# Editing a minibinder against a CCAAT-binding factor domain-containing protein

Our target was the CCAAT-binding factor domain-containing protein from Bdelloidea.

Target sequence: MKEDKLIEYLFPSKKKRKSTSESLEDKQKYDARLLAFLSSNKLDATLYRRILLQMPTKIIPRMANPLLLADFLTSSYETQNNASKILALHGLYVLLTQYNLEYPFFFGKLYALLTVDLFSAKYKARFFYLLDIFLQSSHLPANLVASFAKRLARLALLIPQHDQCLIITFIYNLIVRHPTIRVMIDRQSTSSVKDDTYAPEERDPNKSNAIDSSLWEIESLTHHHHPDVATCALALMSLRKTNHEREIHPLLEIDYDEMFEHDCNRSNRSRKKKNKTKTTPTTDCPINYNTAISLFD

Starting minibinder: MEEMIERFKREVIELAEQAKNLEELKEKQKQAYDLGVDFAFDYEQELAKFLGSLYLSWEQYKELYKVINDLEDFIDDLFEEFKKKFN

Predicted structure:
Amino acid sequence: MKEDKLIEYLFPSKKKRKSTSESLEDKQKYDARLLAFLSSNKLDATLYRRILLQMPTKIIPRMANPLLLADFLTSSYETQNNASKILALHGLYVLLTQYNLEYPFFFGKLYALLTVDLFSAKYKARFFYLLDIFLQSSHLPANLVASFAKRLARLALLIPQHDQCLIITFIYNLIVRHPTIRVMIDRQSTSSVKDDTYAPEERDPNKSNAIDSSLWEIESLTHHHHPDVATCALALMSLRKTNHEREIHPLLEIDYDEMFEHDCNRSNRSRKKKNKTKTTPTTDCPINYNTAISLFD
Amino acid sequence: MEEMIERFKREVIELAEQAKNLEELKEKQKQAYDLGVDFAFDYEQELAKFLGSLYLSWEQYKELYKVINDLEDFIDDLFEEFKKKFN
């Protein structure tokens, strides 16, 4: 009975939600009760997932000092399943960006989630949202960004075909934003994996040696049997600094239906151009940026 | 997208209808909340695809959370109505 009243106070139903701002004293009372509840053994798995899901919109805005959640969110990342880890990282993102949390190992936590399992997971979209935001800063060390680019490139060899263009386009954008890692596509690929300096088992992205490696994984995908994947890989390996900075579109998720329809449309356009006029073919990225983004051009 | 929401609501109604006593109703309500969290991930992913984006902007997350919150309210209201059957 006490527990039901506490839960309703912490996570109120529609009828009991306040429509006006709470005082600082009311918010401090909420903080204390929330933290006491989160440290108790009264959390079941269902409520745990709901709390993590509602962090950005219901819980954090109601708190006087959301930084008090840092230990809970860190513990959630360390102890929970991958879906809950991503929700915890989103909560930490809000603390980092809106409340000035200092969290030096956040990139290590993101890096650890770059596995094949990510690409069959429901949380894929939220993970790439976080990854894109945190890798935007031009002040990031080149070795850190190179580690993400390299791990993504290695994953491109192992993931389903419909996600390969997603990951290639994400790496393309990393190179555009971080010209210091362009050396990874300018360097000659070796024929031997043993000569690769990258340490795939290294957990710290600052220590992987990726910056001294190459993106040979993407170069190998230029020979992929699916023309969309091969064209995306060629675009990345041919990247020039000046001509693409404004033309880089947001990353798109491509499913089989969209990928199949795009192939048909591109082939038809090429046949029409060949029959009508003298035009040279262009080597555009096959990802359907223009179908999804044409409204902005 | 509205079709996804309607399918979810039907699934939740079916869960509530399966309960034969208050104890079972509480368990079905927990199951409905679990479906809601899974739905939130599915809806986020489909909304991003519909908008032609890899991921949502902050403004689009606000819209996503309106849907999530409305569905939690739906669960709350539905199970309170079913609770009356056993009192």
């Amino acid at each position: 009975m006490k527990e039901d009243k506490l839960i309703e106070y912490l996570f109120p139903s529609k009828k009991k939600r306040k429509s006006t701002s709470e005082s600082l004293e009311d918010k401090q009372k909420y903080d204390a009760r929330l933290l006491a509840f989160l440290s108790s053994n009264k959390l079941d798995a269902t409520l745990y997932r709901r709390i993590l899901l509602q962090m950005p919109t219901k819980i954090i805005p109601r708190m006087a000092n959301p930084l008090l959640l840092a230990d809970f969110l860190t513990s959630s990342y360390e102890t929970q399943n991958n879906a809950s880890k991503i929700l915890a990282l989103h909560g930490l993102y809000v603390l980092l960006t809106q409340y000035n949390l200092e969290y030096p190992f956040f990139f290590g936590k993101l890096y650890a989630l770059l596995t094949v399992d990510l690409f069959s997971a429901k949380y894929k979209a939220r993970f790439f949202y976080l990854l894109d935001i945190f890798l935007q800063s031009s002040h990031l060390p080149a070795n850190l960004v190179a580690s993400f680019a390299k791990r993504l490139a290695r994953l491109a060899l192992l993931i389903p075909q419909h996600d390969q263009c997603l990951i290639i386009t994400f790496i393309y954008n990393l190179i555009v934003r971080h010209p210091t890692i362009r050396v990874m596509i300018d360097r000659q690929s070796t024929s031997s994996v043993k000569d690769d300096t990258y340490a795939p088992e290294e957990r710290d992205p600052n220590k992987s040696n990726a910056i001294d490696s190459s993106l040979w994984e993407i170069e190998s995908l230029t020979h992929h049997h699916h023309p969309d994947v091969a064209t995306c890989a060629l675009a990345l390996m041919s990247l020039r600094k000046t001509n693409h900075e404004r033309e880089i579109h947001p990353l798109l998720e491509i499913d089989y239906d969209e990928m199949f329809e795009h192939d048909c449309n591109r082939s038809n356009r090429s046949r029409k151009k060949k029959n009508k006029t003298k035009t040279t073919p262009t080597t555009d990225c096959p990802i359907n940026y223009n179908t999804a983004i044409s409204l902005f051009d | 997208m509205e079709e996804m929401i309607e399918r979810f609501k039907r699934e939740v109604i079916e869960l509530a209808e399966q309960a034969k006593n208050l104890e079972e109703l509480k368990e079905k309500q927990k199951q409905a909340y679990d479906l809601g969290v899974d739905f939130a991930f599915d809806y986020e992913q489909e909304l991003a695809k519909f908008l032609g984006s890899l991921y949502l902007s902050w403004e689009q997350y606000k819209e996503l959370y309106k849907v999530i919150n409305d569905l939690e309210d739906f669960i709350d209201d539905l199970f309170e109505e079913f609770k009356k059957k056993f009192n």

Every structure and binding outcome here was predicted by computation, and none was measured in an assay.

## V to F at position 37

We began in the binder's second helix with V to F at position 37, and the predicted gain was large. Valine had rested against the target's R49 and R50. Phenylalanine kept R49 and reached L53, A83 and L87, suggesting that the ring filled a hydrophobic patch beyond valine's reach. As the binder shifted, its Q45 gained a hydrogen bond to the target's A125 backbone, while its D38 lost a salt bridge to R49. We carried this edit forward.

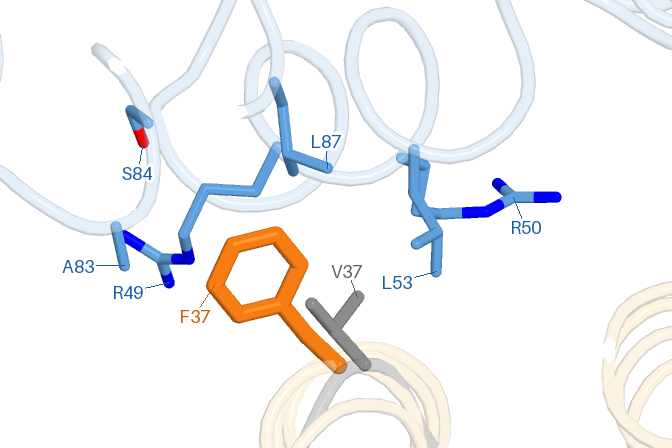
V to F at position 37, with the old side chain gray, the new one orange and target residues, including R49, L53 and L87, blue. Dashes in these pictures mark polar contacts in a single prediction; the text follows the consensus of the predictions, so the two can differ.

## L to P at position 56

In the loop after that helix, L to P at position 56 left predicted binding essentially unchanged. Leucine had only grazed the target's Y129, and proline grazed A125 and Y129, so little direct contact was at stake. We kept leucine.

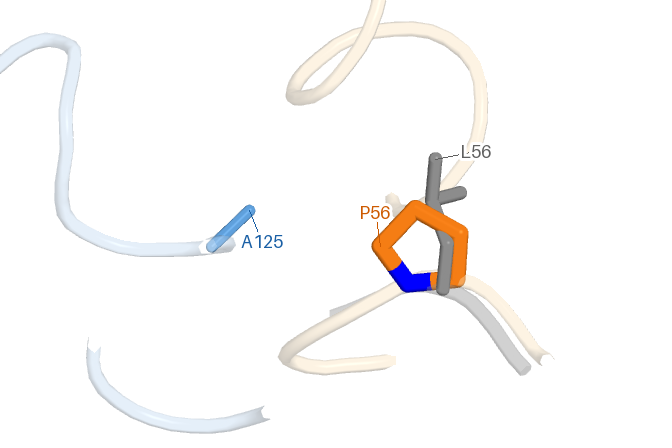
L to P at position 56, beside the target's A125.

## Y to N at position 65

In the third helix, Y to N at position 65 brought a large predicted loss. Tyrosine had lain against the target's L53 and T57, hydrogen bonding to R126 and the L53 backbone. Asparagine was probably too short to do the same, although this candidate could not be placed reliably on the target.

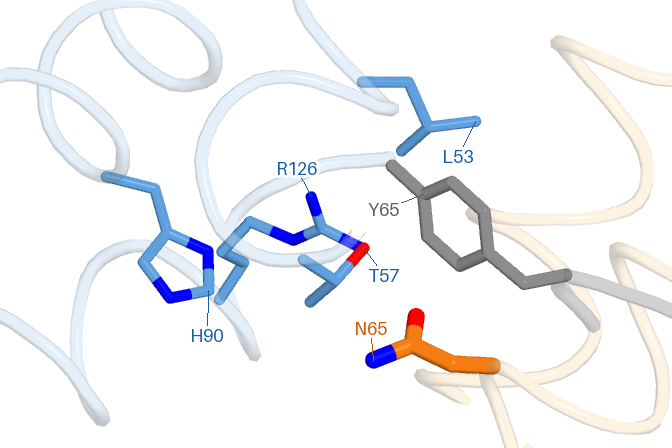
Y to N at position 65, with the target's L53, T57, H90 and R126.

## Y to M at position 61

One turn earlier, Y to M at position 61 was predicted to stabilize the complex. Both side chains lay against the target's R126 and Y129, and methionine gave up a hydrogen bond to R126. Perhaps the flexible chain fitted more comfortably, but the contacts alone did not explain the gain. With F37 and M61, this became the best design so far.

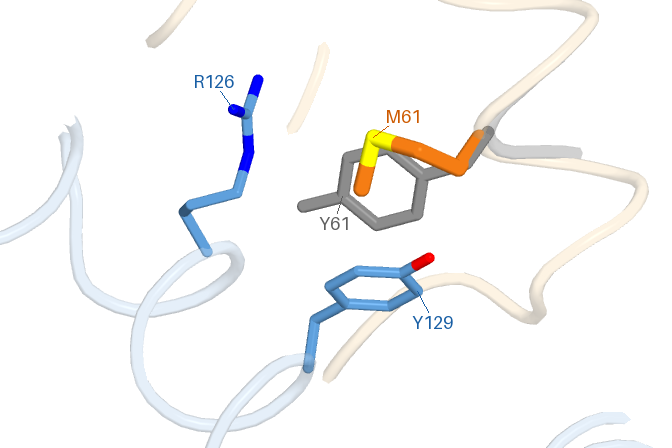
Y to M at position 61, near the target's R126 and Y129, with the old binder laid onto the new pose.

## Y to H at position 55

Back in the loop, Y to H at position 55 sharply reduced predicted binding. Histidine preserved the hydrogen bond to the target's D132 and the contacts with F128 and Y129, but lost A125 and F170. The larger, more hydrophobic ring apparently mattered beyond its hydrogen bond.

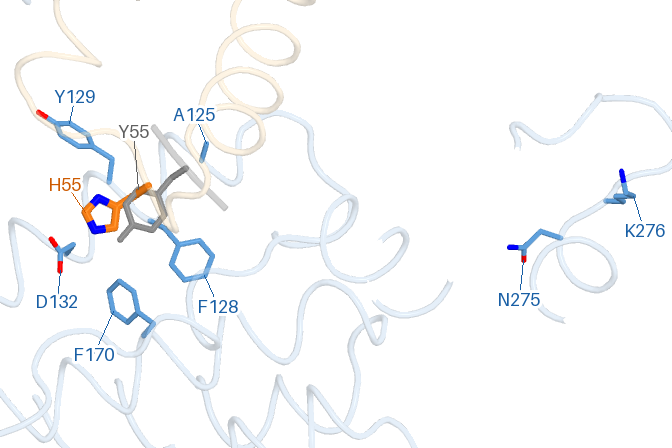
Y to H at position 55, among the target's A125, F128, Y129, D132 and F170.

## L to T at position 56

Next door, the candidate with L to T at position 56 was inferior by the score. Both residues merely brushed the target's Y129, so the contacts offered no explanation. A polar, beta-branched residue may have suited the loop less well.

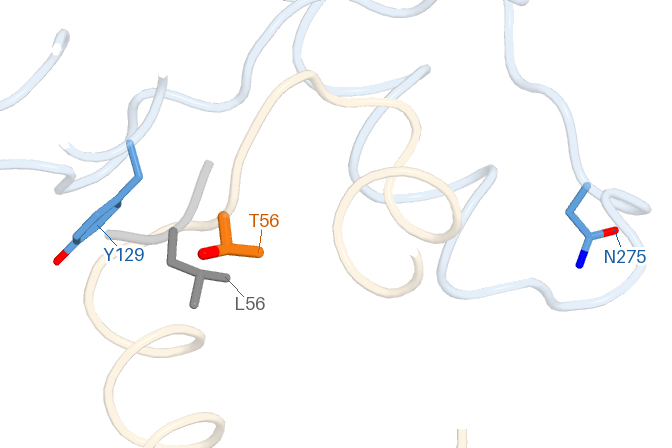
L to T at position 56, with the target's Y129 and N275.

## S to I at position 53

For S to I at position 53, also in the loop, the predicted effect was neutral. Serine had no lasting partner, and isoleucine only skimmed the target's L166, probably burying too little surface to help.

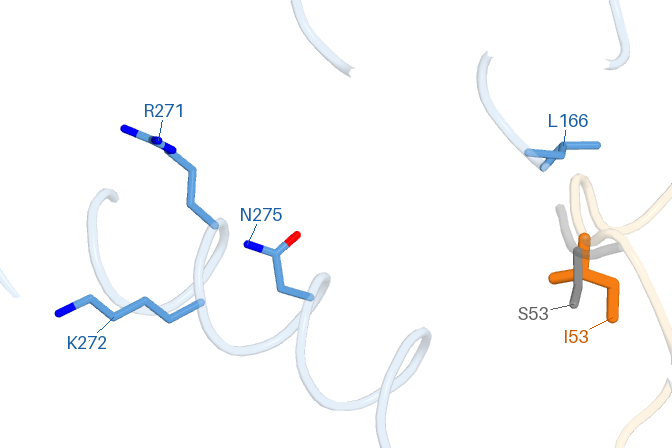
S to I at position 53, near the target's L166, R271 and K272.

## Y to V at position 65

The third-helix edit Y to V at position 65 was predicted to destabilize the complex severely. Valine still touched the target's T57 but lost both hydrogen bonds and the packing against R126. The binder's F37 and A40 also came away from the target's L53, so the disturbance seemed to spread.

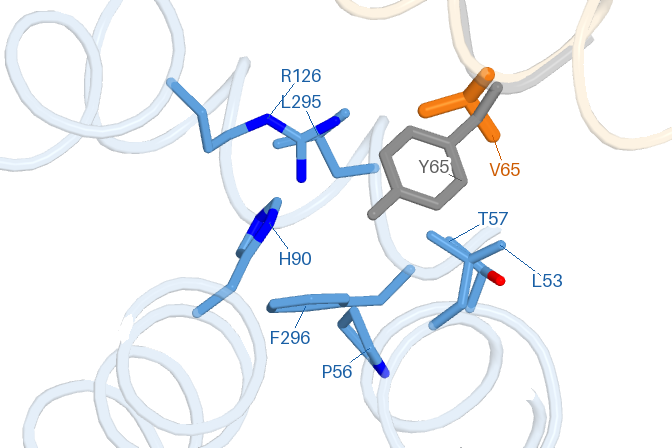
Y to V at position 65, with the target's L53, T57 and R126.

## Y to I at position 65

With Y to I at position 65, the predicted effect was negative, though less so than with valine. Isoleucine likewise retained only the target's T57, and the binder's A40 and I68 lost touch with L53. Hydrophobic bulk alone apparently could not replace tyrosine's reach and hydroxyl.

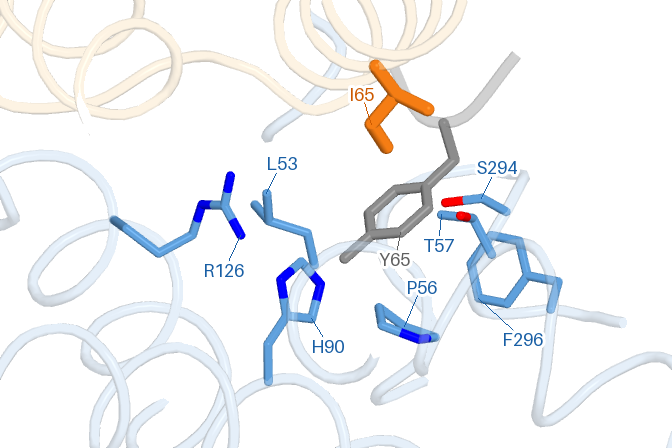
Y to I at position 65, beside the target's L53, T57 and R126.

## Q to D at position 45

In the second helix, Q to D at position 45 made little predicted difference. Glutamine had leaned on the target's K124 and hydrogen bonded to the A125 backbone, whereas the shorter aspartate only brushed these and K122. That bond seemed dispensable, unless attraction to the lysines compensated. Glutamine stayed.

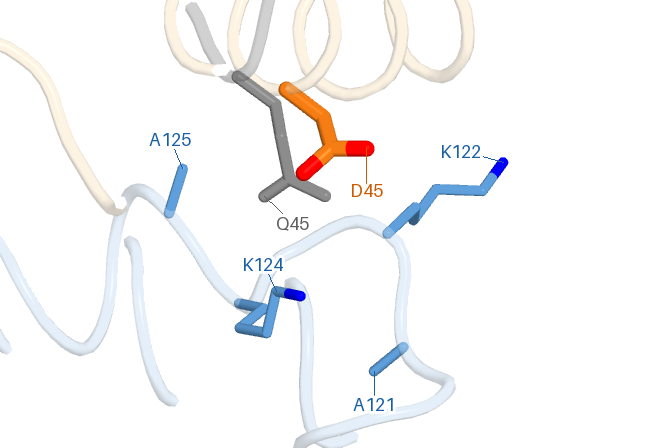
Q to D at position 45, near the target's K122, K124 and A125.

## W to P at position 58

Predicted binding held steady with W to P at position 58, early in the third helix. Neither residue did more than graze the target's Y129, and proline is often tolerated where a helix begins. Elsewhere, the binder's D42 replaced D38 in a salt bridge to the target's K122.

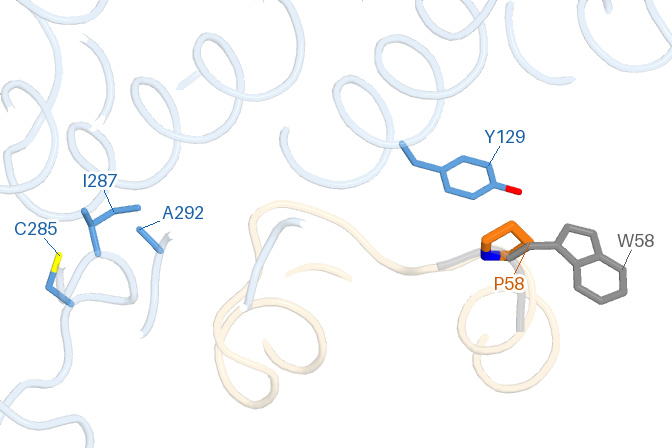
W to P at position 58, with the target's Y129, C285 and I287.

## F to D at position 50

The second-helix edit F to D at position 50 produced neither a predicted gain nor a loss. Neither side chain engaged the target consistently, which probably explained why so drastic a chemical change was tolerated.

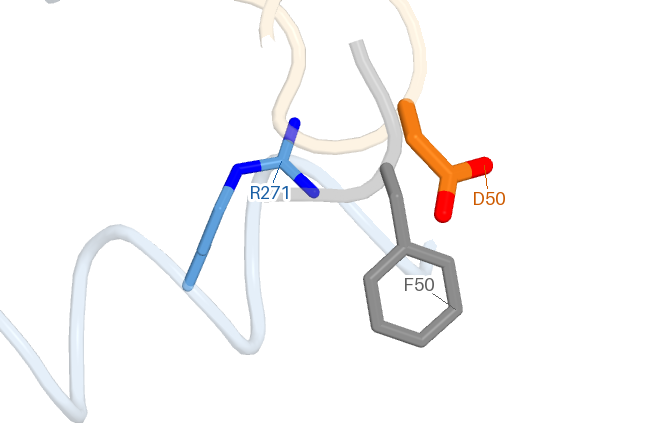
F to D at position 50, with the target's R271.

## N to Q at position 69

In the third helix, N to Q at position 69 was level by the score with the best design so far. The longer amide kept asparagine's contact with the target's K58 and also reached R17, to no evident benefit.

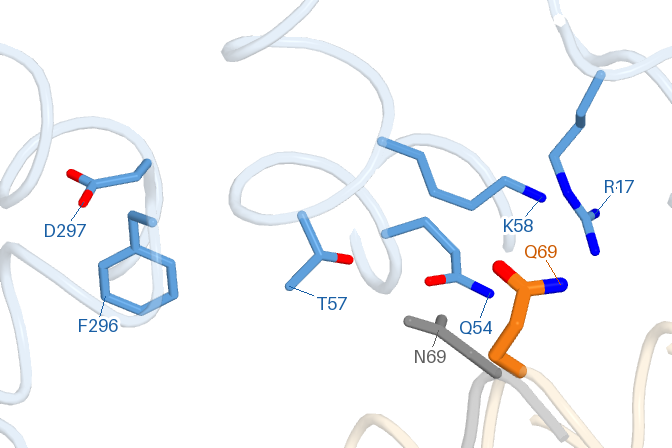
N to Q at position 69, near the target's R17 and K58.

## K to R at position 49

The predicted effect of K to R at position 49, in the second helix, was negligible. Lysine had no regular partner, while arginine approached the target's similarly charged K124. A new hydrogen bond from the binder's Q45 to the K124 backbone may have offset any repulsion.

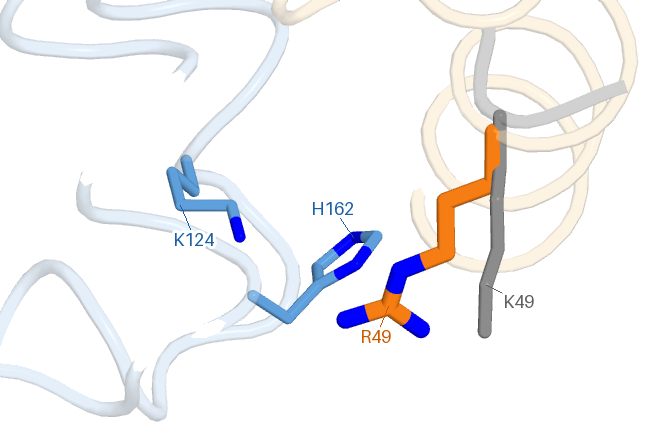
K to R at position 49, with the target's K124 and H162.

## F to Y at position 37

Adding a hydroxyl through F to Y at position 37 left predicted binding about the same. Tyrosine lost the target's A83 but still covered R49, L53 and L87, suggesting that the aromatic ring was what counted. Phenylalanine stayed.

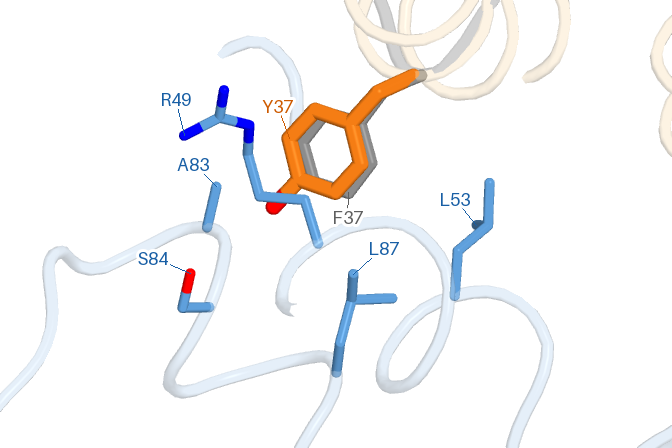
F to Y at position 37, among the target's R49, L53, A83 and L87.

## L to N at position 56

In the loop, L to N at position 56 gave a large predicted loss. Leucine's faint contact with the target's Y129 vanished and the binder shifted. Its Y65 gained a hydrogen bond to the target's H90, but its F37 and A40 left L53. With proline tolerated and threonine not, polarity here may have altered the loop and, through it, the binder's seating.

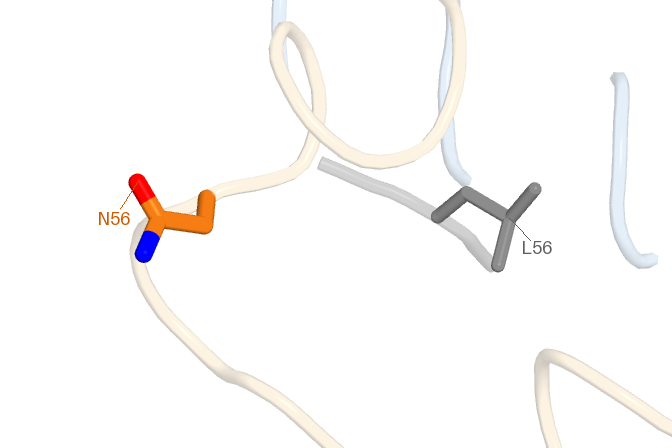
L to N at position 56, with the old binder laid onto the new pose and no target residue close enough to draw.

## Y to E at position 65

Predicted binding was reduced by Y to E at position 65. Glutamate kept only the contact with the target's T57, losing both of tyrosine's hydrogen bonds. Despite its charge, it formed no salt bridge with R126.

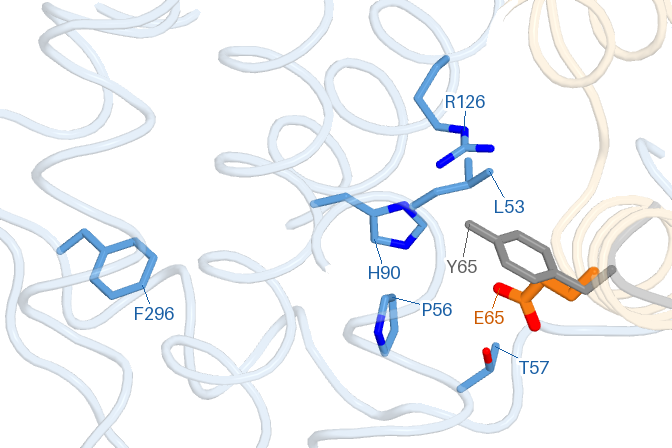
Y to E at position 65, with the target's L53, T57, H90 and R126.

## V to F at position 37 with Y to M at position 61

The best design overall combined these two edits. It was far superior to the start by the score, and its interface was predicted with confidence.

Final sequence: MEEMIERFKREVIELAEQAKNLEELKEKQKQAYDLGFDFAFDYEQELAKFLGSLYLSWEQMKELYKVINDLEDFIDDLFEEFKKKFN

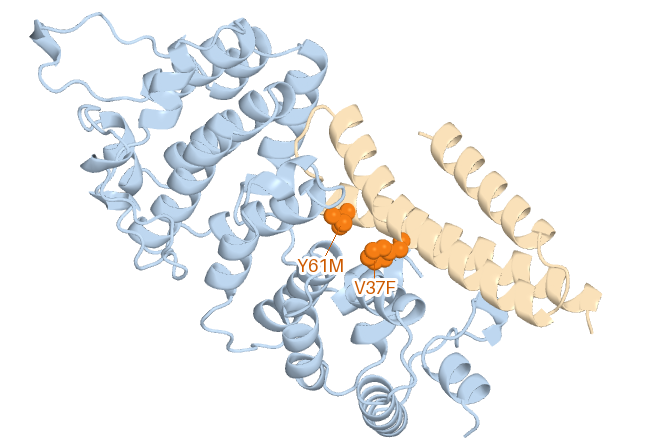
The whole final complex, with the target pale blue, the binder pale orange and its edited side chains, F37 and M61, as orange spheres.

So what did this target want? The predictions favored an aromatic ring at binder position 37, either F or Y, against the target's R49, L53 and L87. They favored tyrosine at 55, spanning the target's A125, F128, Y129 and F170 while bonding to D132, and tyrosine at 65, linking the target's L53 backbone to R126. At 61 they preferred methionine to tyrosine.

Around that core, the binder's F41 and L54 added hydrophobic packing, and its D34, D38, E44, E72 and D73 paired with target arginines and lysines, although no edit tested these positions. The edits tried at binder positions 45, 49, 50, 53, 58 and 69 made little difference and were not retained.

The predictions argued against shrinking the ring at 55, replacing tyrosine at 65 with a shorter side chain, or putting a polar residue at 56, even though that position scarcely met the target.